# An antibody against a Streptomyces anti-sigma factor antagonist

The surface to picture is a mostly helical patch on an anti-sigma factor antagonist from Streptomyces. It offered our binder, an antibody Fv, a stretch of hydrophobic side chains, including a tryptophan, among lysines and arginines. All the structures and binding effects I describe came from computational prediction, and none was measured at the bench.

The target sequence: MTDSISVAKVTVELDVSTAGAMRKMLVDLVKQGRFFLVVDLTGVDHVDSTGVGVFIGVLKRIRAHDGALALVLTSDGVLRYFRWAGLTKVFPIFGTVDTAVEFLGREVPNAHA

The starting antibody: VH: EVQLVQSGAEVKKPGSSVKVSCKASGGTSGIYSISWVRQAPGQGLEWMGGIIPVVGLTNYAQKFQGRVTITADESTSTAYMELSSLRSEDTAVYYCARIDIDTGIGFDSWGQGTLVTVSS VL: NFMLTQPHSVSESPGKTVTISCTRSSGSIEEYGAYWYQQRPGSAPTTVIYRNKNRFSGVPDRFSGSIDSSSNSASLTISGLKTEDEADYYCQSYDFDTQIYVFGGGTKLTVL

Folding the sequences together gives this model.
């Protein structure tokens, strides 16, 4: 059974020194045809424009394939960043991976007989 | 430092459209949004709508929904606001203003304003 | 949708202190945020206060922002008034659920 939704957990802080590795990881998933992505940021307590730029770049790539990207985060500081930046409409945000996967499951085209 | 330079003043007839440009120069790295805010003579500031150019996300004030179209061209760092079906009450100075999404400072740079006069 | 209500005008003498209020009709002004802009005649607005109480770069420390949660209002306080402070002042708030921006009606400050 093929899962059309991929979950990528970020285990390091998102800054200029780590953004390249995260970009490669997510872009590699897109190159493998994974267009419905959950990015788990529950281990992250800081994000900056370099890290957000990675998510935007990935989003632009998967939009060409009718894909979607959701974020999972629990840090108030990181959540406030997205809220004040006006990015919550760009990236759906969830408190758990399960809820993000459930949301994206509704975005994946249904297969009917 | 970001500078926003807008197109020149326009005189328009009722029922026509106007398209105002806003070109950003300097410090354009990062993620930002561009909003359009107008001010009729002797009146206050009125937010019309905005765009996050890098993702093409637009939002419009309900009052202008259906009459305003905001677009952006990232290759030229230019945003545009087009207002259609012009009426005399649309006579105003139209400002573009930038929000640096990283800082959350609000409208941290403003264009010089573009006077649009709608008269018969 | 929400509204921001400001007094139409305020006046005070040089050296004194003035406070301009801004009341949000629904939703917490503290949570959604209050922003303050100064506009001199013939000029574009400039940022004074962002995110409730933070001064923008270059703004003198005699300008301060505050929140009164019980009245759901923000205030801009200008102490040691100078004649150069004479301007229109706008509060602005944001709805991060709908991504819209709303300005108050503006307050004309006269320094007598």
């Amino acid at each position: 059974m093929t899962d059309s939704i991929s979950v990528a957990k970020v285990t390091v802080e998102l800054d200029v020194s780590t953004a390249g590795a995260m970009r490669k990881m997510l872009v590699d998933l897109v190159k493998q045809g994974r267009f419905f992505l959950v990015v788990d940021l529950t281990g992250v307590d800081h994000v900056d424009s370099t890290g957000v730029g990675v998510f935007i770049g990935v989003l632009k790539r998967i939009r060409a394939h009718d894909g979607a990207l959701a974020l999972v985060l629990t840090s108030d500081g990181v959540l406030r960043y997205f809220r004040w930046a006006g990015l919550t409409k760009v990236f759906p945000i969830f408190g758990t991976v399960d809820t993000a996967v459930e949301f994206l499951g509704r975005e994946v085209p249904n297969a009917h007989a | 430092e970001v500078q926003l330079v807008q197109s020149g003043a326009e005189v328009k007839k009722p029922g026509s459209s106007v398209k105002v440009s806003c070109k950003a120069s300097g410090g354009t790295s990062g993620i930002y949004s561009i909003s359009w805010v107008r001010q009729a003579p002797g009146q206050g500031l009125e937010w019309m709508g905005g765009i996050i150019p890098v993702v093409g996300l637009t939002n419009y004030a309900q009052k202008f929904q259906g009459r305003v179209t905001i677009t952006a061209d990232e290759s030229t760092s230019t945003a545009y606001m087009e207002l259609s079906s012009l009426r005399s009450e649309d006579t105003a100075v139209y400002y573009c203003a930038r929000i640096d999404i990283d800082t959350g400072i609000g409208f941290d740079s403003w264009g010089q304003g573009t006077l649009v006069t709608v008269s018969s | 949708n929400f509204m921001l209500t400001q007094p139409h005008s305020v006046s005070e003498s040089p050296g004194k202190t003035v406070t301009i209020s801004c009341t949000r009709s629904s939703g917490s002004i503290e949570e959604y945020g209050a922003y303050w802009y100064q506009q001199r005649p013939g000029s574009a607005p400039t940022t004074v206060i962002y995110r409730n109480k933070n001064r923008f770069s270059g703004v003198p420390d005699r300008f301060s922002g505050s929140i009164d949660s019980s009245s759901n209002s923000a205030s801009l306080t200008i102490s040691g008034l100078k004649t150069e402070d004479e301007a229109d002042y706008y509060c602005q708030s944001y709805d991060f659920d709908t991504q819209i921006y709303v300005f108050g009606g503006g307050t004309k400050l006269t320094v007598l």

Antibody residues carry H: for the heavy chain or L: for the light chain, and target residues have no prefix. Numbering runs sequentially along each chain. A script chose the substitutions, and each variant was built on and compared with the current lead, the best design up to that point.

## Around Trp84 and Ser49

We begin with L:Y32M in CDR-L1, where the tyrosine only grazed Trp84. The substitution was expected to enhance affinity, and this variant became the current lead. Methionine made equally marginal contact, so the contacts do not explain the gain.

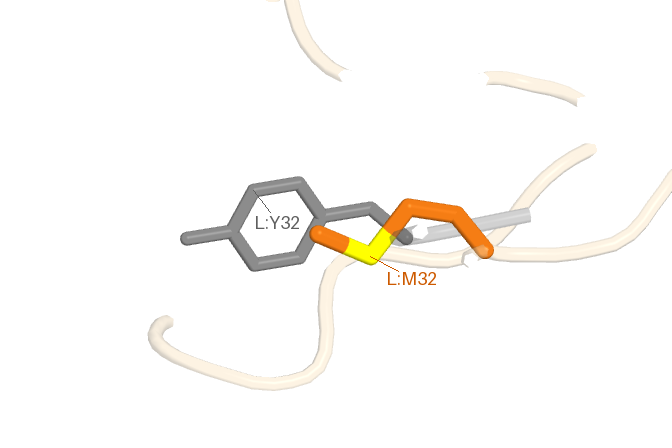
L:Y32M, with the old side chain gray and the new one orange; target residues, blue in other close-ups, are too distant to appear. In every panel, a dashed line is a polar contact in that particular model; the text follows the consensus of the predictions, so the two can differ.

At the same position, L:M32V replaced that methionine at the fringe of Trp84. Expected affinity fell, so methionine stayed. The valine variant could not be placed reliably on the target; perhaps a short, beta-branched side chain suited this loop less well.

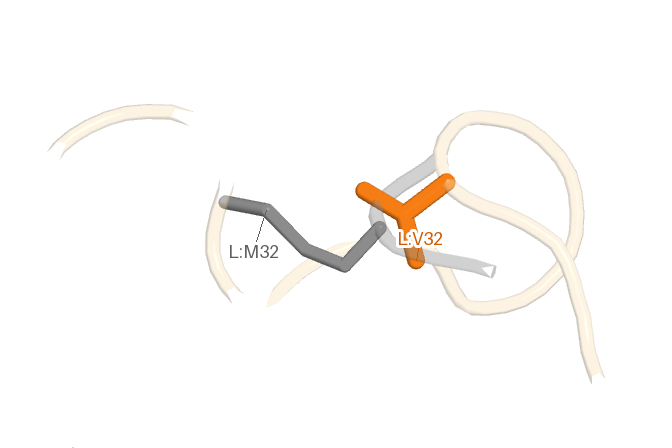
L:M32V, with no target residue near enough to draw.

Next came H:I31L with H:N59W. The CDR-H1 isoleucine had rested against Ser49, Val52 and Ile56, while the CDR-H2 asparagine had just reached Lys89. Together they were expected to reduce affinity sharply, and both were dropped. No dependable binding arrangement emerged. Altered branching or added bulk could have been responsible, but the pair cannot tell us which.

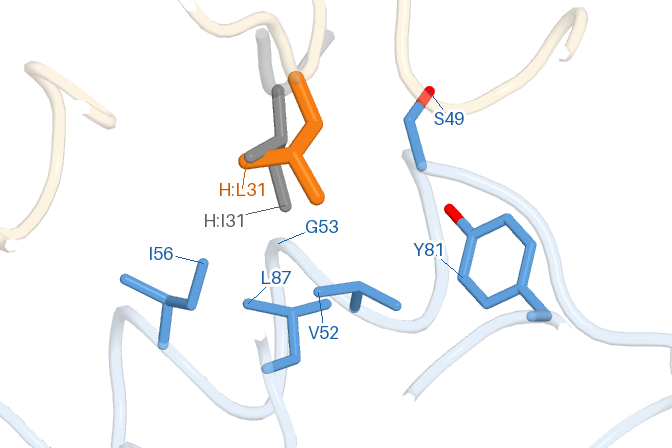
H:I31L among target residues including Ser49, Val52 and Ile56.

In CDR-H3, H:D102K changed an aspartate that lay against Asp48 and Ser49 and hydrogen-bonded to Tyr81 and to both the backbone and side chain of Ser49. A large reduction in affinity was expected, and the lead stood. The complex was too uncertain to inspect, but lysine is long and positive and cannot accept hydrogen bonds, so it probably disrupted that network.

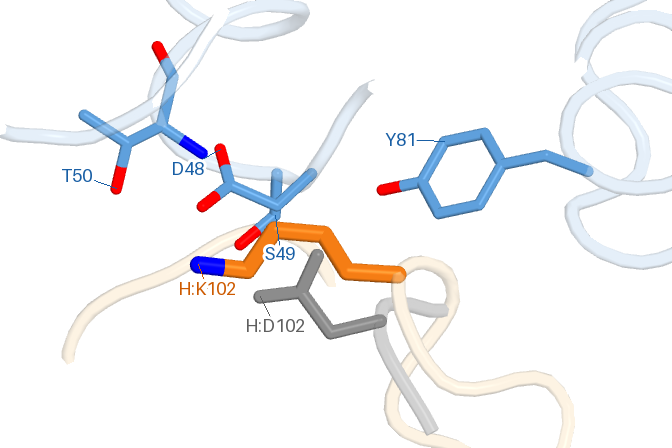
H:D102K laid onto the earlier design's pose, beside Asp48, Ser49, Thr50 and Tyr81.

## The stretch from Arg80 to Lys89

L:F96Y added a hydroxyl to a CDR-L3 ring that leaned on Arg83 and Trp84. Affinity was expected to stay about the same, and phenylalanine was retained. Tyrosine still packed against Arg83, though no longer against Trp84, and its hydroxyl apparently added nothing useful.

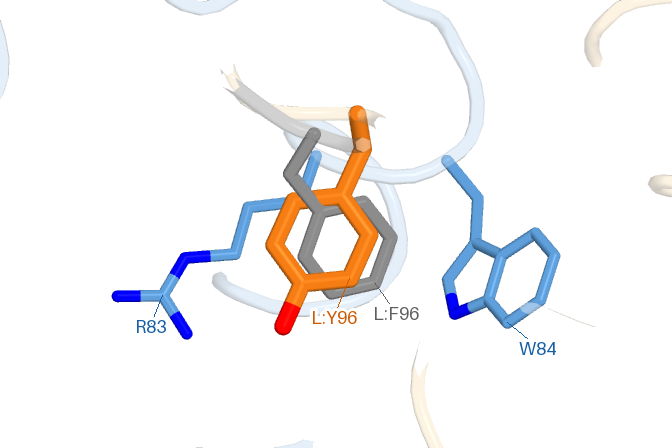
L:F96Y beside Arg83 and Trp84.

Two residues along, L:T98L replaced a threonine that brushed Lys89. This left expected affinity essentially unchanged and was not kept. Leucine also only skimmed the lysine, suggesting that neither side chain contributed much.

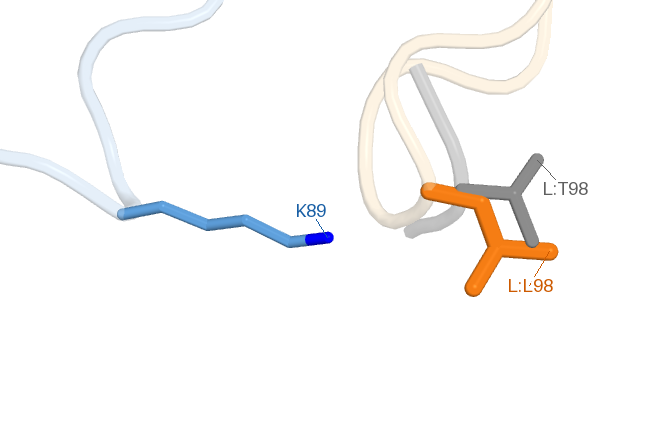
L:T98L beside Lys89.

Now consider H:G104E, at a CDR-H3 glycine with no consistent target contact. It was expected to enhance affinity and joined the lead. The glutamate formed a salt bridge with Arg80 and lay against Trp84, plausibly supplying both a complementary charge and packing where there had been no side chain.

The surroundings shifted too. H:Leu57 met Lys89, and L:Tyr94 hydrogen-bonded to the Trp84 backbone. L:Arg51 left Trp84 and sat near Arg80, a pairing of like charges that the glutamate may have softened.

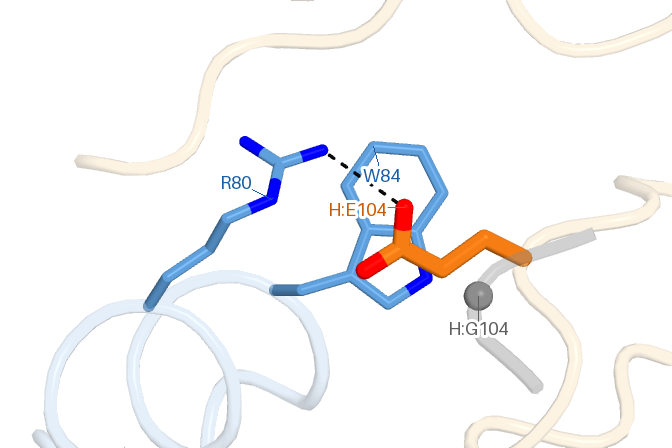
H:G104E with Arg80 and Trp84.

## The hydrophobic patch at Ile56

H:V54W and H:V55M enlarged neighboring CDR-H2 valines. Both had touched Ile56; the first also made a backbone hydrogen bond to Lys60, and the second reached Val90. The pair was expected to reduce affinity greatly, so the valines remained. With no trustworthy model of the complex, crowding at Ile56 is only a guess, and neither substitution can be blamed alone.

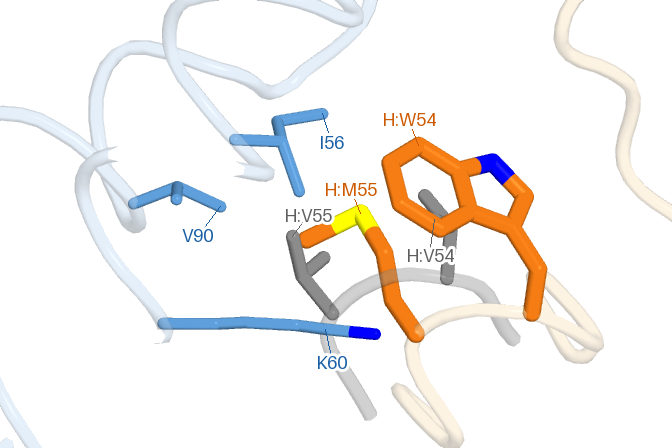
H:V54W and H:V55M with Ile56, Lys60 and Val90.

Another variant combined H:I31E, at the isoleucine covering Ser49, Val52 and Ile56, with H:E104I, at the glutamate engaging Arg80 and Trp84. Expected affinity dropped steeply, and the lead was unchanged. The antibody's placement was again unresolved. Putting a charge beside hydrophobic residues and removing a salt bridge could each have been costly.

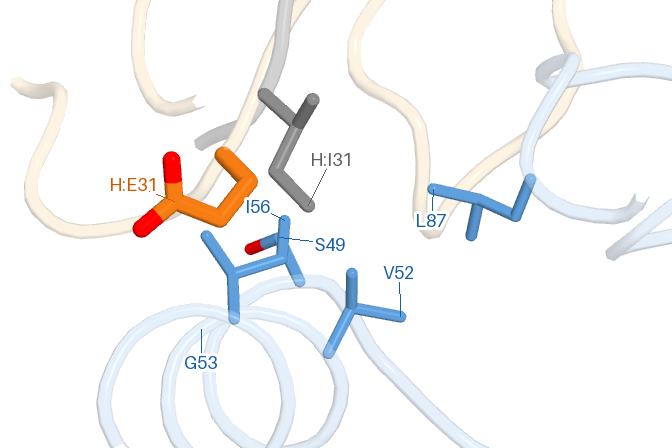
H:I31E with Ser49, Val52, Gly53, Ile56 and Leu87.

## Where CDR-L3 met the target

L:Q99S shortened a glutamine that lay over Gly86 and hydrogen-bonded to Lys89. This was expected to reduce affinity, and glutamine stayed. Serine scarcely reached either residue, probably being too short. A new backbone hydrogen bond from H:Ile101 to Trp84 and packing between L:Phe96 and Arg80 evidently did not compensate.

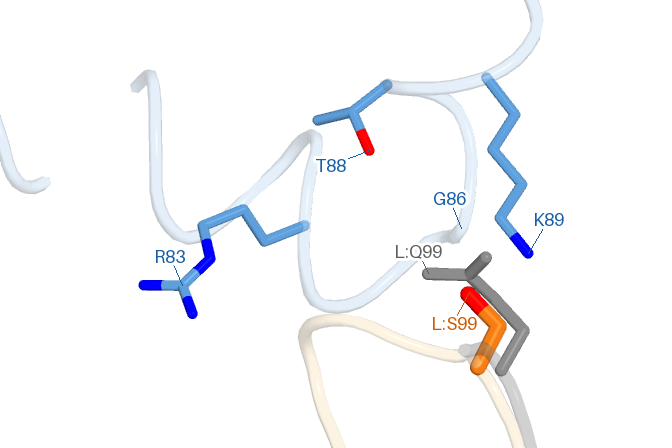
L:Q99S with Arg83, Gly86, Thr88 and Lys89.

Nearby, L:Y101W exchanged a tyrosine that had no stable contact with the target. Enhanced affinity was expected, making this variant the current lead. The new tryptophan packed against Trp84, and L:Phe96 picked up Arg80. The larger ring system likely spanned a gap that tyrosine could not.

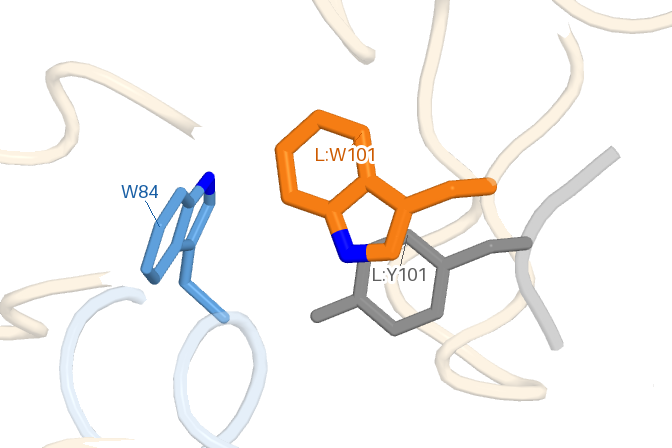
L:Y101W beside Trp84.

## Across the site, from Ser49 to Lys89

H:I31E appeared again, now with L:T98I. The isoleucine had covered Ser49, Val52 and Ile56, and the threonine had lightly touched Lys89. The combination was expected to reduce affinity severely and was set aside.

Glutamate kept only Ser49, H:Ile101 lost its packing against Tyr81, and L:Ile98 remained at the edge of Lys89. The lost hydrophobic contacts make H:I31E the likelier cause, although it was never tried alone.

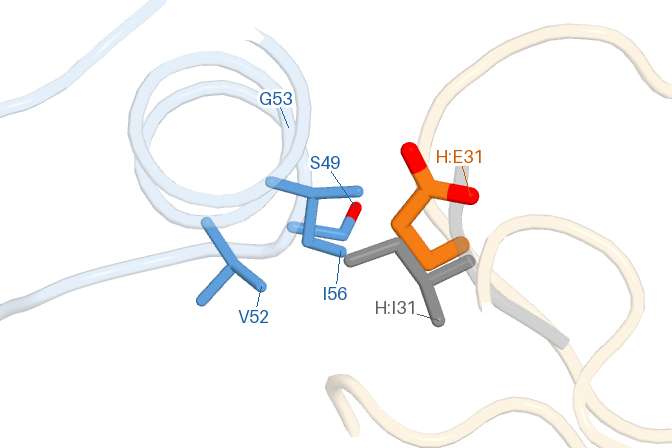
H:I31E with Ser49, Val52, Gly53 and Ile56.

In CDR-H2, H:I52L came with H:N59E. The isoleucine had grazed Ala85, and in this lead the asparagine hydrogen-bonded to Lys89. The pair was expected to enhance affinity, and both were carried forward.

Glutamate formed a salt bridge with Lys89, while leucine made only glancing contact with Ala85 and Leu87. Elsewhere, L:Thr98 gained a backbone hydrogen bond to Lys89, H:Ile101 traded Trp84 for Ser49, and H:Ile31 lost Ile56. Charge pairing is an attractive explanation, but the two contributions cannot be separated.

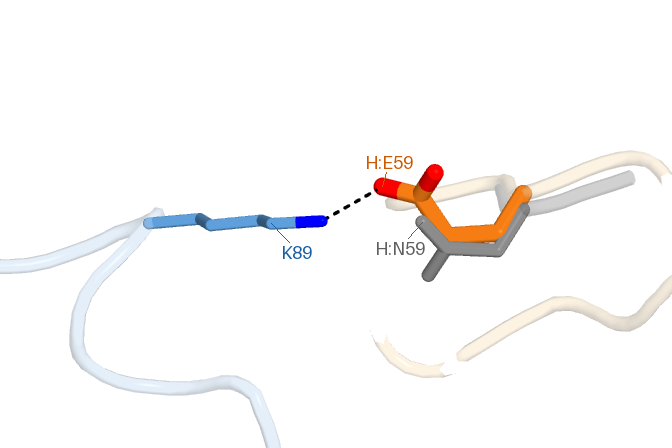
H:N59E beside Lys89.

L:Y94T removed a CDR-L3 tyrosine that packed against Trp84 and hydrogen-bonded to its backbone. Little change in affinity was expected, and the lead kept tyrosine. Threonine hardly met Trp84, and L:Gln99 lost its hydrogen bond to Lys89. New hydrogen bonds involving backbone atoms may have compensated, linking H:Thr103 and L:Gln99 to Trp84, and L:Glu31 to Arg80.

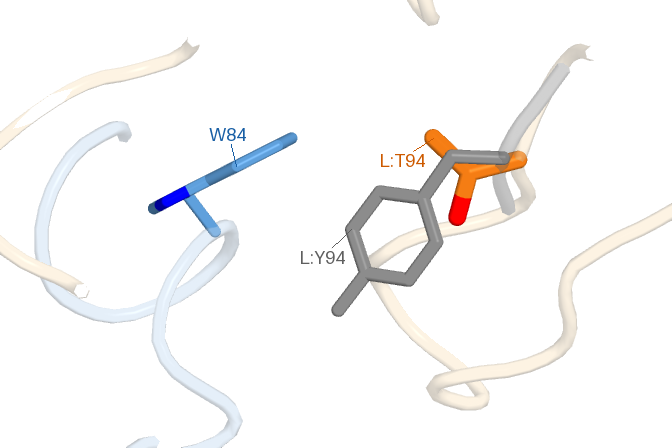
L:Y94T beside Trp84.

Back in CDR-H2, H:L57T replaced a leucine resting on Gly86 and Lys89. Expected affinity held roughly steady, and leucine stayed. Threonine gave up both contacts and merely brushed Val90, which suggests that this packing was worth little.

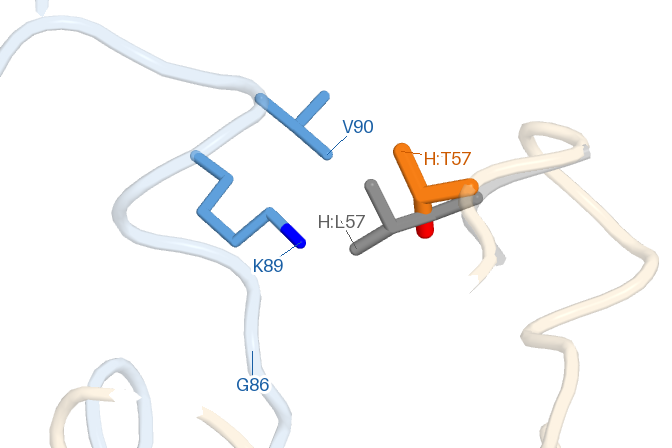
H:L57T with Gly86, Lys89 and Val90.

H:D102T revisited the aspartate that sat against Asp48 and hydrogen-bonded to Ser49 and Tyr81. The substitution was expected to reduce affinity and was not adopted. Threonine touched Ser49 and Tyr81 without those bonds. H:Ile31 and H:Ile101 also lost Ser49, and H:Val55 lost Ile56. Taken with the lysine result, this points to the carboxylate as an anchor for the surrounding interface.

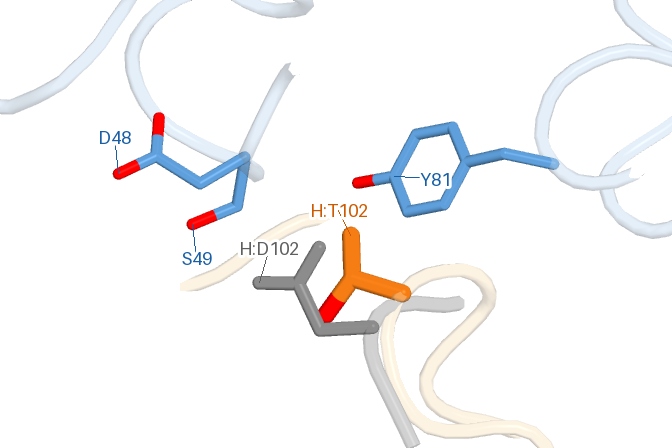
H:D102T with Asp48, Ser49 and Tyr81.

L:I100V trimmed a CDR-L3 isoleucine that lacked any persistent target contact. It was expected to leave affinity much as it was, and the lead stood. Valine did not engage the target either, so the missing methyl group probably mattered little.

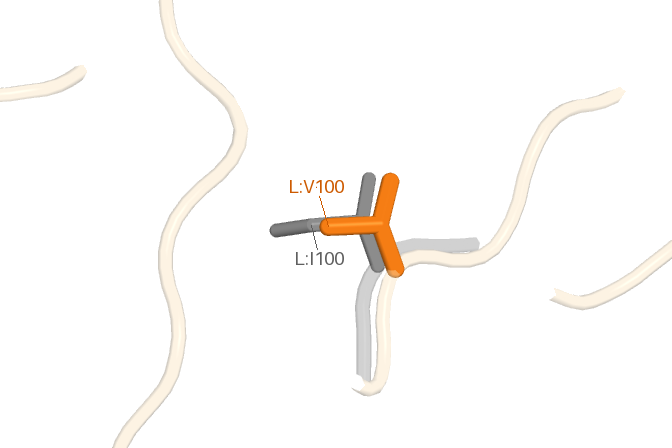
L:I100V, with no target residue close enough to show.

## The interface as a whole

The best design carried L:Y32M, L:Y101W, H:I52L, H:N59E and H:G104E. Together these were expected to enhance affinity greatly over the starting antibody, and the interface was predicted with confidence.

Its sequence: VH: EVQLVQSGAEVKKPGSSVKVSCKASGGTSGIYSISWVRQAPGQGLEWMGGILPVVGLTEYAQKFQGRVTITADESTSTAYMELSSLRSEDTAVYYCARIDIDTEIGFDSWGQGTLVTVSS VL: NFMLTQPHSVSESPGKTVTISCTRSSGSIEEMGAYWYQQRPGSAPTTVIYRNKNRFSGVPDRFSGSIDSSSNSASLTISGLKTEDEADYYCQSYDFDTQIWVFGGGTKLTVL

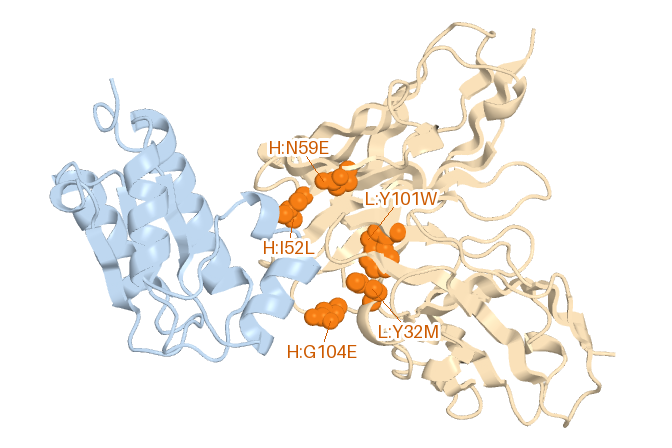
The whole final complex, with the target pale blue, the binder pale orange and side chains that differ from the start as orange spheres.

So what did this target want from a binder? The predictions favored acidic side chains facing its basic residues: H:Glu104 at Arg80 and, as part of a paired change, H:Glu59 at Lys89. L:Glu31 and L:Asp97 also paired with Arg83, and H:Glu74 with Lys60, though these were never varied. For hydrogen bonding, the preferred residues were H:Asp102 at Ser49 and Tyr81, and the long, polar L:Gln99 at Lys89.

For packing, the predictions favored aromatic rings around Trp84, most clearly L:Trp101, with L:Met32 preferred at the periphery for reasons that remained unclear. Over Val52, Ile56 and Val90, they favored keeping the branched hydrophobic residues H:Ile31, H:Val54 and H:Val55, although that evidence came entirely from paired substitutions. H:Leu57, L:Tyr94, L:Phe96, L:Thr98 and L:Ile100 each tolerated the alternative tried alone.

On these predictions, I would avoid adding charge or bulk over the hydrophobic patch, shortening L:Gln99, putting valine in place of L:Met32, or giving up the carboxylate of H:Asp102.